# Mutating a minibinder against a glutathione-dependent peroxiredoxin

The target was a glutathione-dependent peroxiredoxin from Gammaproteobacteria.

Target sequence: MLFAVPGAFTPTCSAKHLPGYVEHFEQFRKRGIEVLCTAVNDPFVMQAWGRSQLIPDGLHLLPDGNAELARALGLEIDASGSGMGLRSRRYALYADDAVVKALFVEEPGEFKVSAADYVLQHLPD

Starting binder sequence: QSAASPALAARVRRARERGEGVRVYLLVRTRKELRLYRIDVTDEPDVTLEELRRRAVELVRRDGDEVVMKGILVLARAR

The predicted pose of the binder on its target:
């Protein structure tokens, strides 16, 4: 399971999205599902954000600082209006045996379908 | 061929000195689907990101598909 946030240290990301995956981390682990978090931030920002959060061993924060991943998905956004530059949309991606089986993309300003509890109930078999 | 000059080999050697592994996550968008490869490179200290990309392109072509876009994430993991 790879989930993406528009930015490290942003309000919903720090208060809801990442904490939700931390809370449900053992449910993913018991199913043999790795949990990865990405954002369009440099490695130093991502490391500092990880230290500000209570991250379990095995939940990985992976910087996409050049937006390579976001562009490959076609999920980049121009957040220049907020002073954030190029960022990603909020989403969650489930892969099994290298095949992406589900992609949960949020509508702008929404936080529902990419949340840990939602994706756990909607994983394809 | 090389959009970035990867320091992957140096990162793998450094991780091995600490008793750690290195894992690469490579997202591939094809004409037909999305793939997310998980590649353990702990025992491949000289492998480049360019070579990992070539391996993914070959696997996709062998399935009768074509790579459109590639993204990369790199992780050093604890033991």
């Amino acid at each position: 399971m790879l989930f993406a946030v528009p930015g490290a240290f942003t309000p919903t990301c720090s208060a809801k999205h990442l904490p939700g995956y931390v809370e449900h981390f053992e449910q993913f682990r018991k199913r043999g599902i790795e949990v990865l978090c990405t954002a369009v931030n440099d490695p130093f920002v991502m490391q500092a954000w990880g230290r500000s959060q209570l991250i379990p061993d095995g939940l990985h924060l992976l910087p996409d600082g050049n937006a390579e991943l976001a562009r490959a998905l076609g999920l980049e956004i121009d957040a220049s209006g907020s002073g954030m530059g190029l960022r990603s949309r909020r989403y969650a991606l489930y892969a099994d045996d290298a095949v992406v089986k589900a992609l949960f993309v949020e509508e702008p300003g929404e936080f529902k379908v990419s949340a840990a509890d939602y994706v756990l109930q909607h994983l394809p078999d | 061929q090389s959009a970035a000059s990867p320091a992957l080999a140096a990162r793998v050697r450094r991780a091995r000195e600490r008793g750690e592994g290195v894992r690469v996550y490579l997202l591939v968008r094809t004409r037909k689907e999305l793939r997310l490869y998980r590649i353990d490179v702990t025992d491949e200290p000289d492998v480049t990101l360019e070579e990992l990309r070539r391996r993914a392109v070959e696997l996709v072509r062998r399935d009768g598909d074509e790579v459109v876009m590639k993204g990369i994430l790199v992780l050093a993991r604890a033991r």

All structures and binding outcomes here came from computational prediction, and none was measured experimentally.

## The binder's first and second strands

The first design, E33R/L36I/Y37R, ranked far lower than the starting binder, which remained the template. On the binder's second strand, Leu36 had made a backbone hydrogen bond with target Ala98, and Tyr37 had packed against that same residue. The variant had no reliable pose, so the loss could not be traced to one mutation.

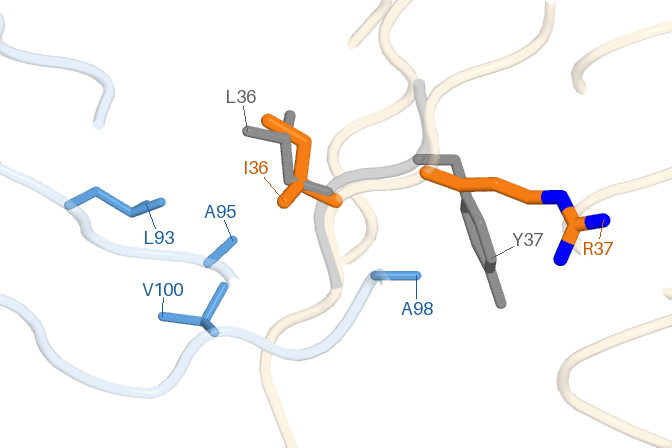
L36I/Y37R near target Ala95, Ala98 and Val100, with old side chains gray, new ones orange and target residues blue. Dashes in these pictures mark polar contacts in a single prediction; some don't hold up in repeat predictions, and the text doesn't count them.

L27I/G71F was predicted to impair binding severely. Binder Leu27, on the first strand, had rested against the target's helical Leu69, Ala72 and Leu73, while binder Gly71 lay at that patch's edge. No dependable complex emerged; altered branching or the added ring may have spoiled the fit.

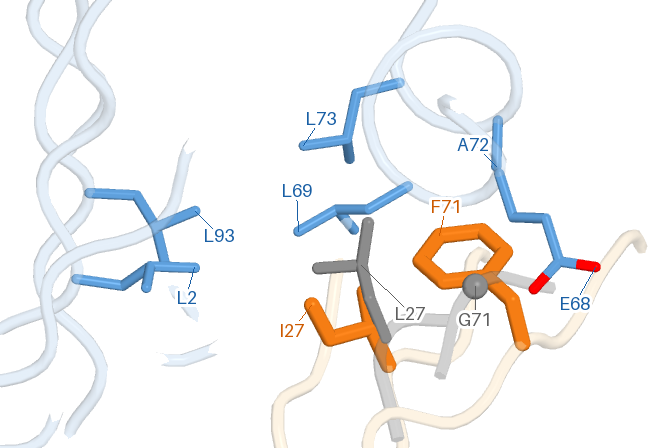
L27I/G71F beside target Glu68, Leu69, Ala72 and Leu73.

## The third strand and its neighbors

With L36I/L73K, the modelled interaction got weaker. Binder Ile36 kept the backbone bond to target Ala98, but binder Lys73 only grazed target Glu68, where leucine had packed against target Leu62, Asp64 and Leu69. Placing a charge on this largely nonpolar surface was a plausible cause, though it was not tested alone.

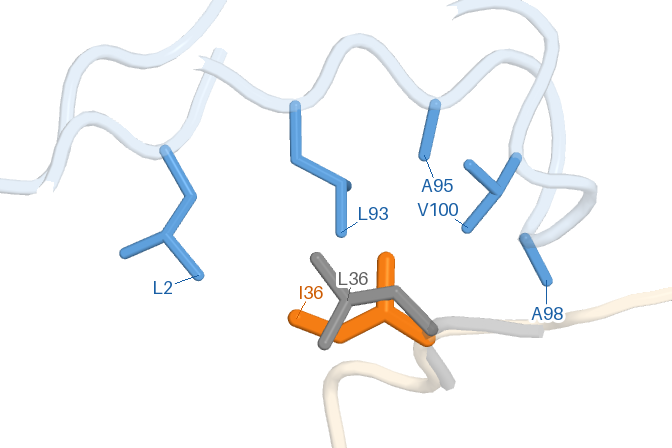
L36I near target Leu2, Ala95, Ala98 and Val100.

I72V/V74L was predicted to bind more tightly and became the template. Both third-strand positions had hardly reached the target. Now binder Val72 packed against target Glu68 and Leu69, and binder Leu74 against target Leu62 and Leu69. Binder Leu36 also gained contact with target Leu2. Shortening one side chain while lengthening the other seemingly seated the strand better.

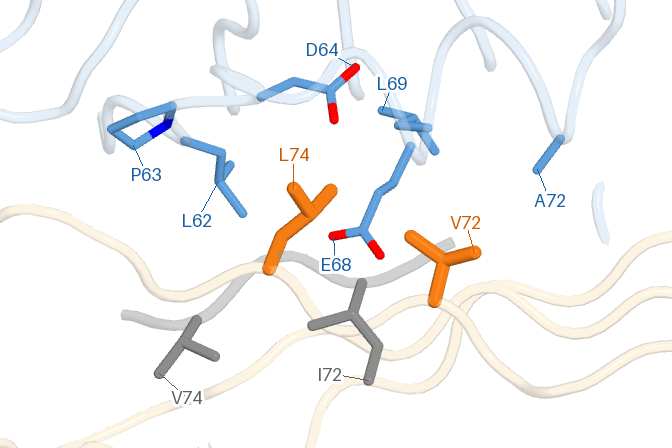
I72V/V74L against target Leu62, Glu68 and Leu69.

L36Y/L75F ranked far below this template and gave no trustworthy pose. Binder Leu36 had combined its backbone bond with packing on target Leu2, whereas binder Leu75 only skimmed target Leu61, Leu62 and Pro63. Either aromatic ring might have been too bulky.

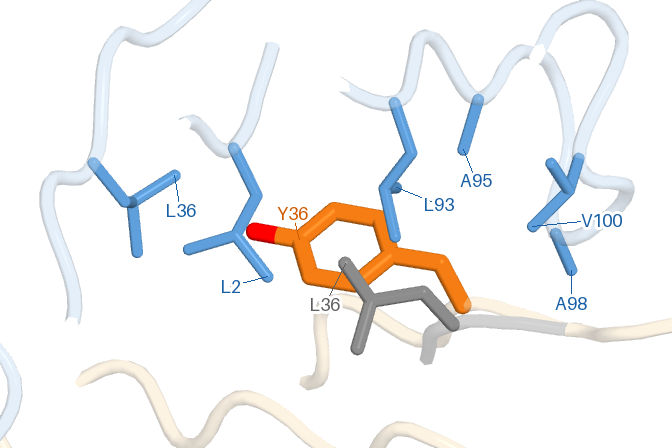
L36Y among target Leu2, Leu93, Ala95 and Ala98.

## The C-terminal loop and the second strand

A76P/R77P strengthened the modelled interaction and was carried forward. Binder position 76 moved from target His60 to Leu62. Binder Pro77 retained arginine's contact with target Pro63, but lost the packing on Pro43 and the backbone bond to Leu61. These contacts did not explain the gain; proline's restricted backbone may have steadied the loop.

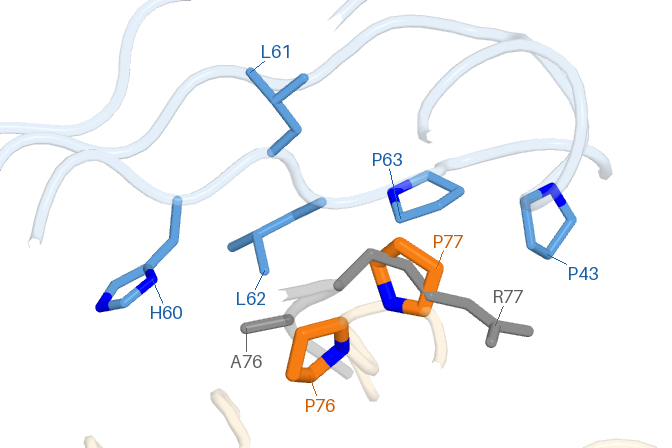
A76P/R77P beside target Pro43, His60, Leu62 and Pro63.

Predicted binding was much weaker for L36K/P76L, which could not be placed with confidence. It put a charge where binder Leu36 had met target Leu2, and removed the proline ring lying on target Leu62. Either change could have been responsible.

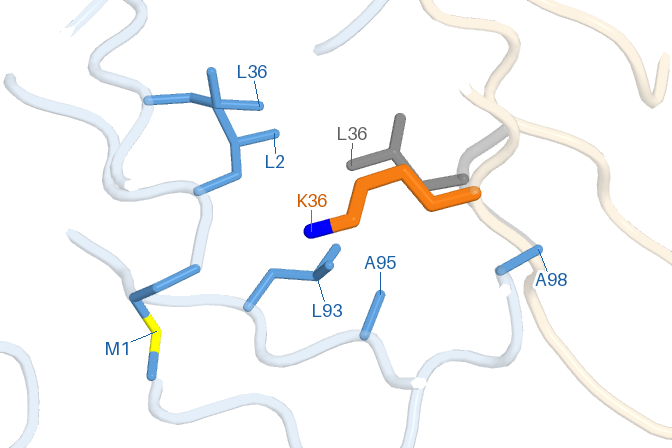
L36K, overlaid on the template's pose, near target Leu2, Leu93 and Ala98.

E33V/R35E also ranked far lower, with no credible pose. Binder Glu33 had packed against target Val99, and binder Arg35 had brushed target Ala98, Val99 and Val100. Those modest contacts offered little explanation, although the charge changes might have disturbed the binder itself.

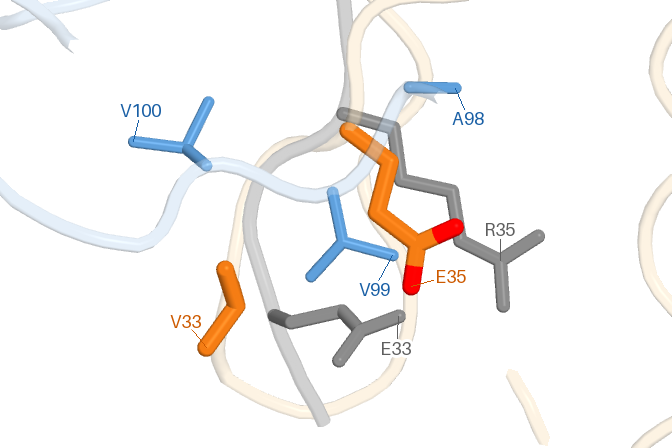
E33V/R35E, overlaid on the template's pose, beside target Ala98, Val99 and Val100.

## Around target Glu34 and Leu62

S5D/R23E/L75I was predicted to improve binding and became the new template. In the binder, helix position 5 still made no lasting target contact, and Ile75 touched target Leu62 and Pro63 as lightly as leucine had. R23E replaced a salt bridge to target Glu34 with a nearby like charge, normally a penalty. However, binder Pro77 gained packing on target Gln47, and binder Arg79 reached target Arg51 and Ile55. The benefit may have come from this repositioned tail, though no single mutation could be credited.

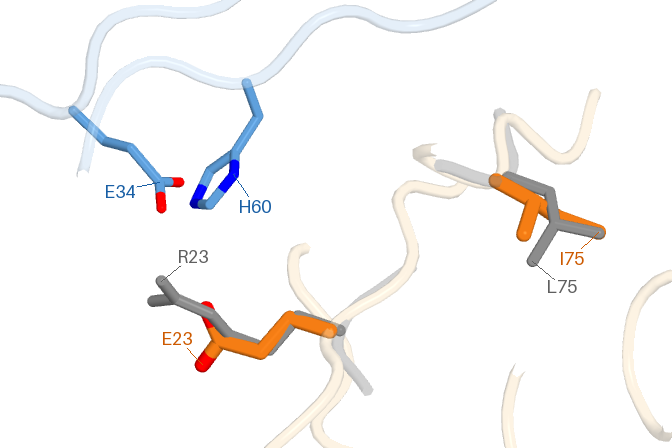
R23E/L75I with target Glu34 and His60.

L27I/L74F greatly weakened the modelled interaction. Binder Ile27 kept contact with target Leu69 but lost Leu73. Binder Phe74 added target Pro63 and Asp64 to leucine's contacts, yet the tail lost its packing on target Gln47 and its bond to Arg51. A broader local contact had apparently come at a cost elsewhere.

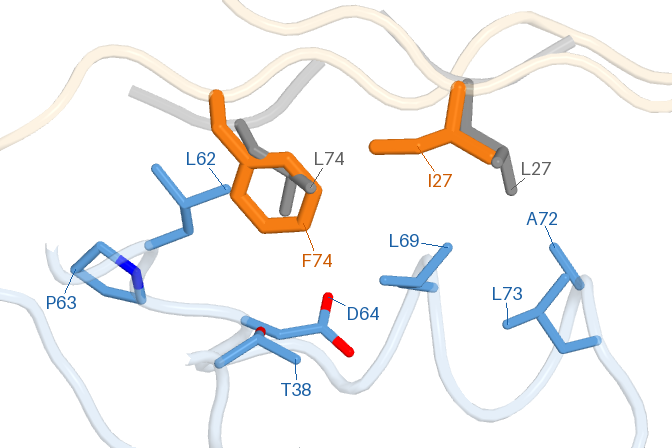
L27I/L74F against target Leu62, Pro63, Asp64, Leu69 and Leu73.

V72I/I75L, which restored two starting residues, was predicted to bind more weakly. Binder Ile72 added a contact with target Ala72, and binder Leu75 remained peripheral, but binder Arg79 let go of target Ile55 and Pro56. Small shape changes here seemed to reach the tail.

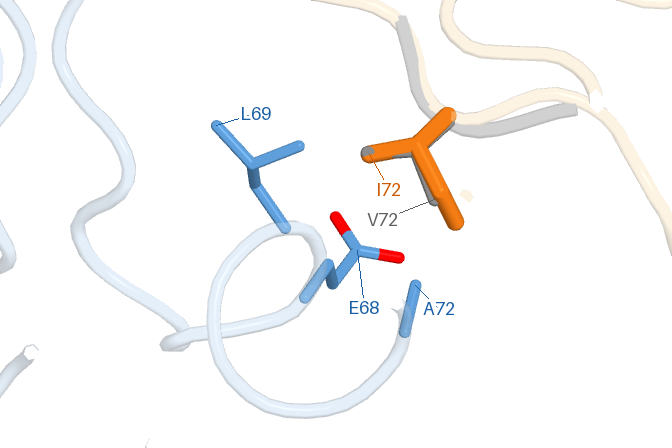
V72I beside target Glu68, Leu69 and Ala72.

## The second strand and the Leu62 patch

R35E/L36I/R38Q fell far down the ranking and yielded no reliable complex. In the template, binder Arg35 and Leu36 had engaged target Ala98, and binder Arg38 had formed a salt bridge with target Glu34. Neutral glutamine could not supply that charge pairing, but any of these mutations might have contributed.

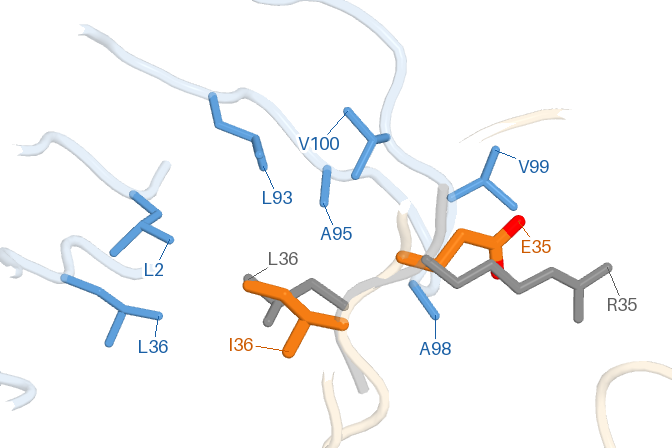
R35E/L36I, overlaid on the template's pose, near target Leu2, Ala98 and Val99.

Y37Q/L74W was predicted to impair binding heavily. Binder Gln37 scarcely reached target Ala98, where tyrosine had packed. Binder Trp74 lost leucine's hold on target Leu62 and Leu69 and merely brushed Pro63, while the tail's contacts with target Gln47 disappeared. Together with Phe74, this suggested that the site suited leucine better than a large ring.

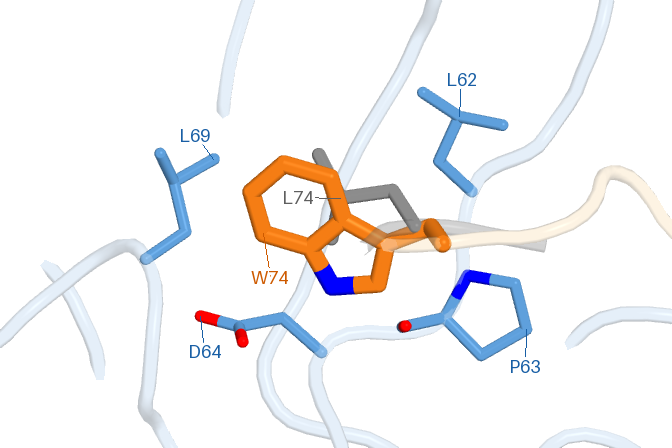
L74W near target Leu62, Pro63, Asp64 and Leu69.

## Binder Arg38, the tail and the strands

For E33L/R38H/P76V, the modelled interaction was far weaker and the pose uncertain. The replaced binder residues had each held a different spot: Glu33 on target Val99, Arg38 on target Glu34 and Pro76 on target Leu62. Their effects could not be separated.

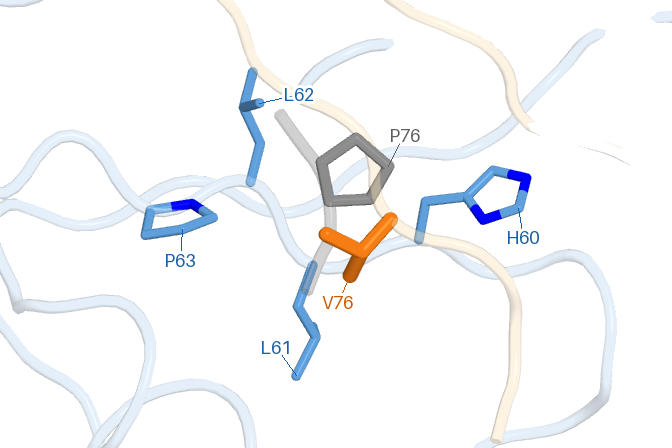
P76V beside target His60, Leu61, Leu62 and Pro63.

R38H/A78R ranked lower than the template. Binder His38, shorter than arginine and mostly uncharged, hardly met target Glu34. Binder Arg78 preserved alanine's backbone bond to target Gln47, although binder Arg79 slipped off target Ile55. The missing salt bridge was a likely contributor.

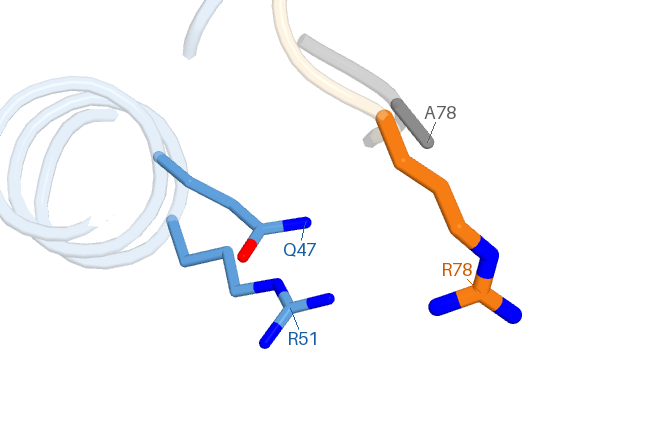
A78R near target Gln47 and Arg51.

R35F/L36K was predicted to bind much more weakly, without a convincing pose. Binder Arg35 had lain against target Ala98 and binder Leu36 against target Leu2. As in the earlier Lys36 design, a charge beside nonpolar residues may have been costly.

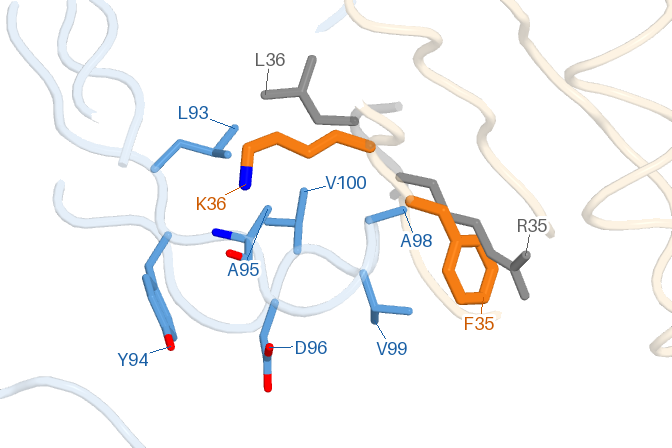
R35F/L36K, overlaid on the template's pose, near target Leu93, Ala95, Ala98 and Val99.

Y25F/A78M left predicted binding essentially unchanged, and the template was kept. Lacking tyrosine's hydroxyl, binder Phe25 lost the hydrogen bond to target Glu34 but still packed on target Leu36 and Leu62. Binder Met78 retained the backbone bond to target Gln47. Both the hydroxyl and the small alanine side chain appeared dispensable.

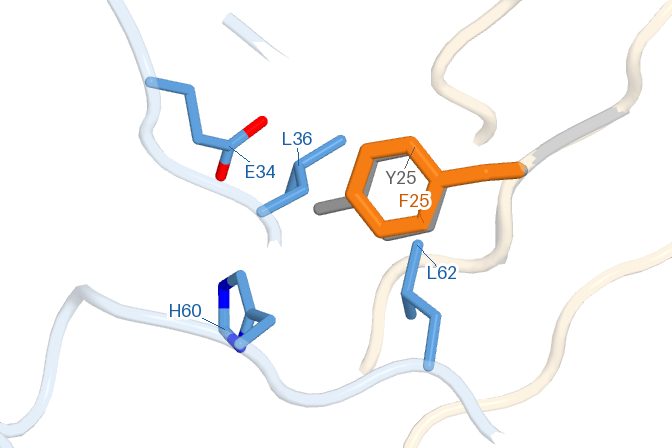
Y25F against target Glu34, Leu36, His60 and Leu62.

Y25F/V72Q/I75P ranked far lower. This time binder Phe25 kept target Leu36 but lost Leu62, and polar binder Gln72 gave up target Leu69 for Ala72. Binder Pro75 packed on target Leu62, Pro63 and Asp64, but binder Leu27, Leu34 and Leu36 all lost hydrophobic contacts. Since Y25F had been tolerated before, V72Q, I75P or their combination probably displaced the strands.

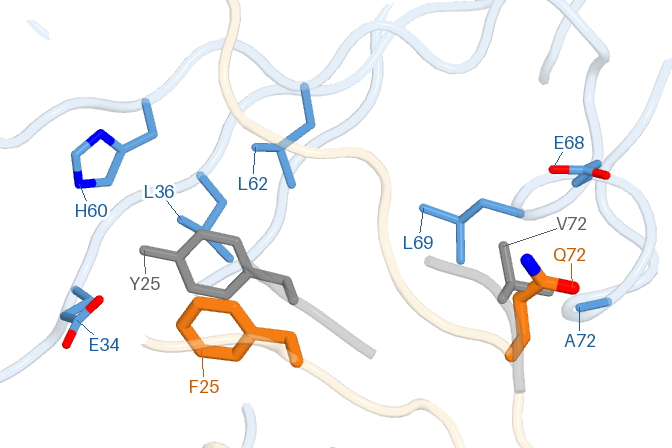
Y25F/V72Q with target Leu36, Leu62, Glu68, Leu69 and Ala72.

## The whole interface

The best design carried S5D/R23E/I72V/V74L/L75I/A76P/R77P. It ranked far above the starting binder and had a confidently predicted interface.

Final binder sequence: QSAADPALAARVRRARERGEGVEVYLLVRTRKELRLYRIDVTDEPDVTLEELRRRAVELVRRDGDEVVMKGVLLIPPAR

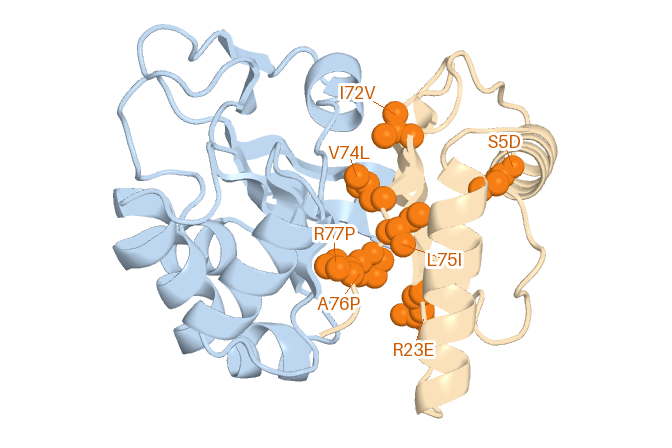
The final complex, with the target pale blue, the binder pale orange and the mutated side chains as orange spheres.

The predictions favored nonpolar side chains of the right shape over the target's Leu36, Leu62, Leu69 and Leu73. On the binder, that meant an aromatic ring at 25, leucine at 27, 34 and 74, and valine at 72. They also favored a second strand whose Leu34 and Leu36 bonded through the backbone to target Val100 and Ala98, with Tyr37 packing alongside and Arg38 pairing with target Glu34.

In the binder's tail, the preferred arrangement had Pro76 and Pro77 against target Leu62 and Pro63. Position 78 bonded to target Gln47 through its backbone and tolerated methionine. Arg79 made hydrogen bonds around target Arg51 and Ile55 and a salt bridge to Asp57.

The changes to avoid, judged always from combined mutations, were any tested replacement of binder Leu36 or Arg38, isoleucine at 27, large rings at 74, and polar or charged side chains facing the target's leucine patch.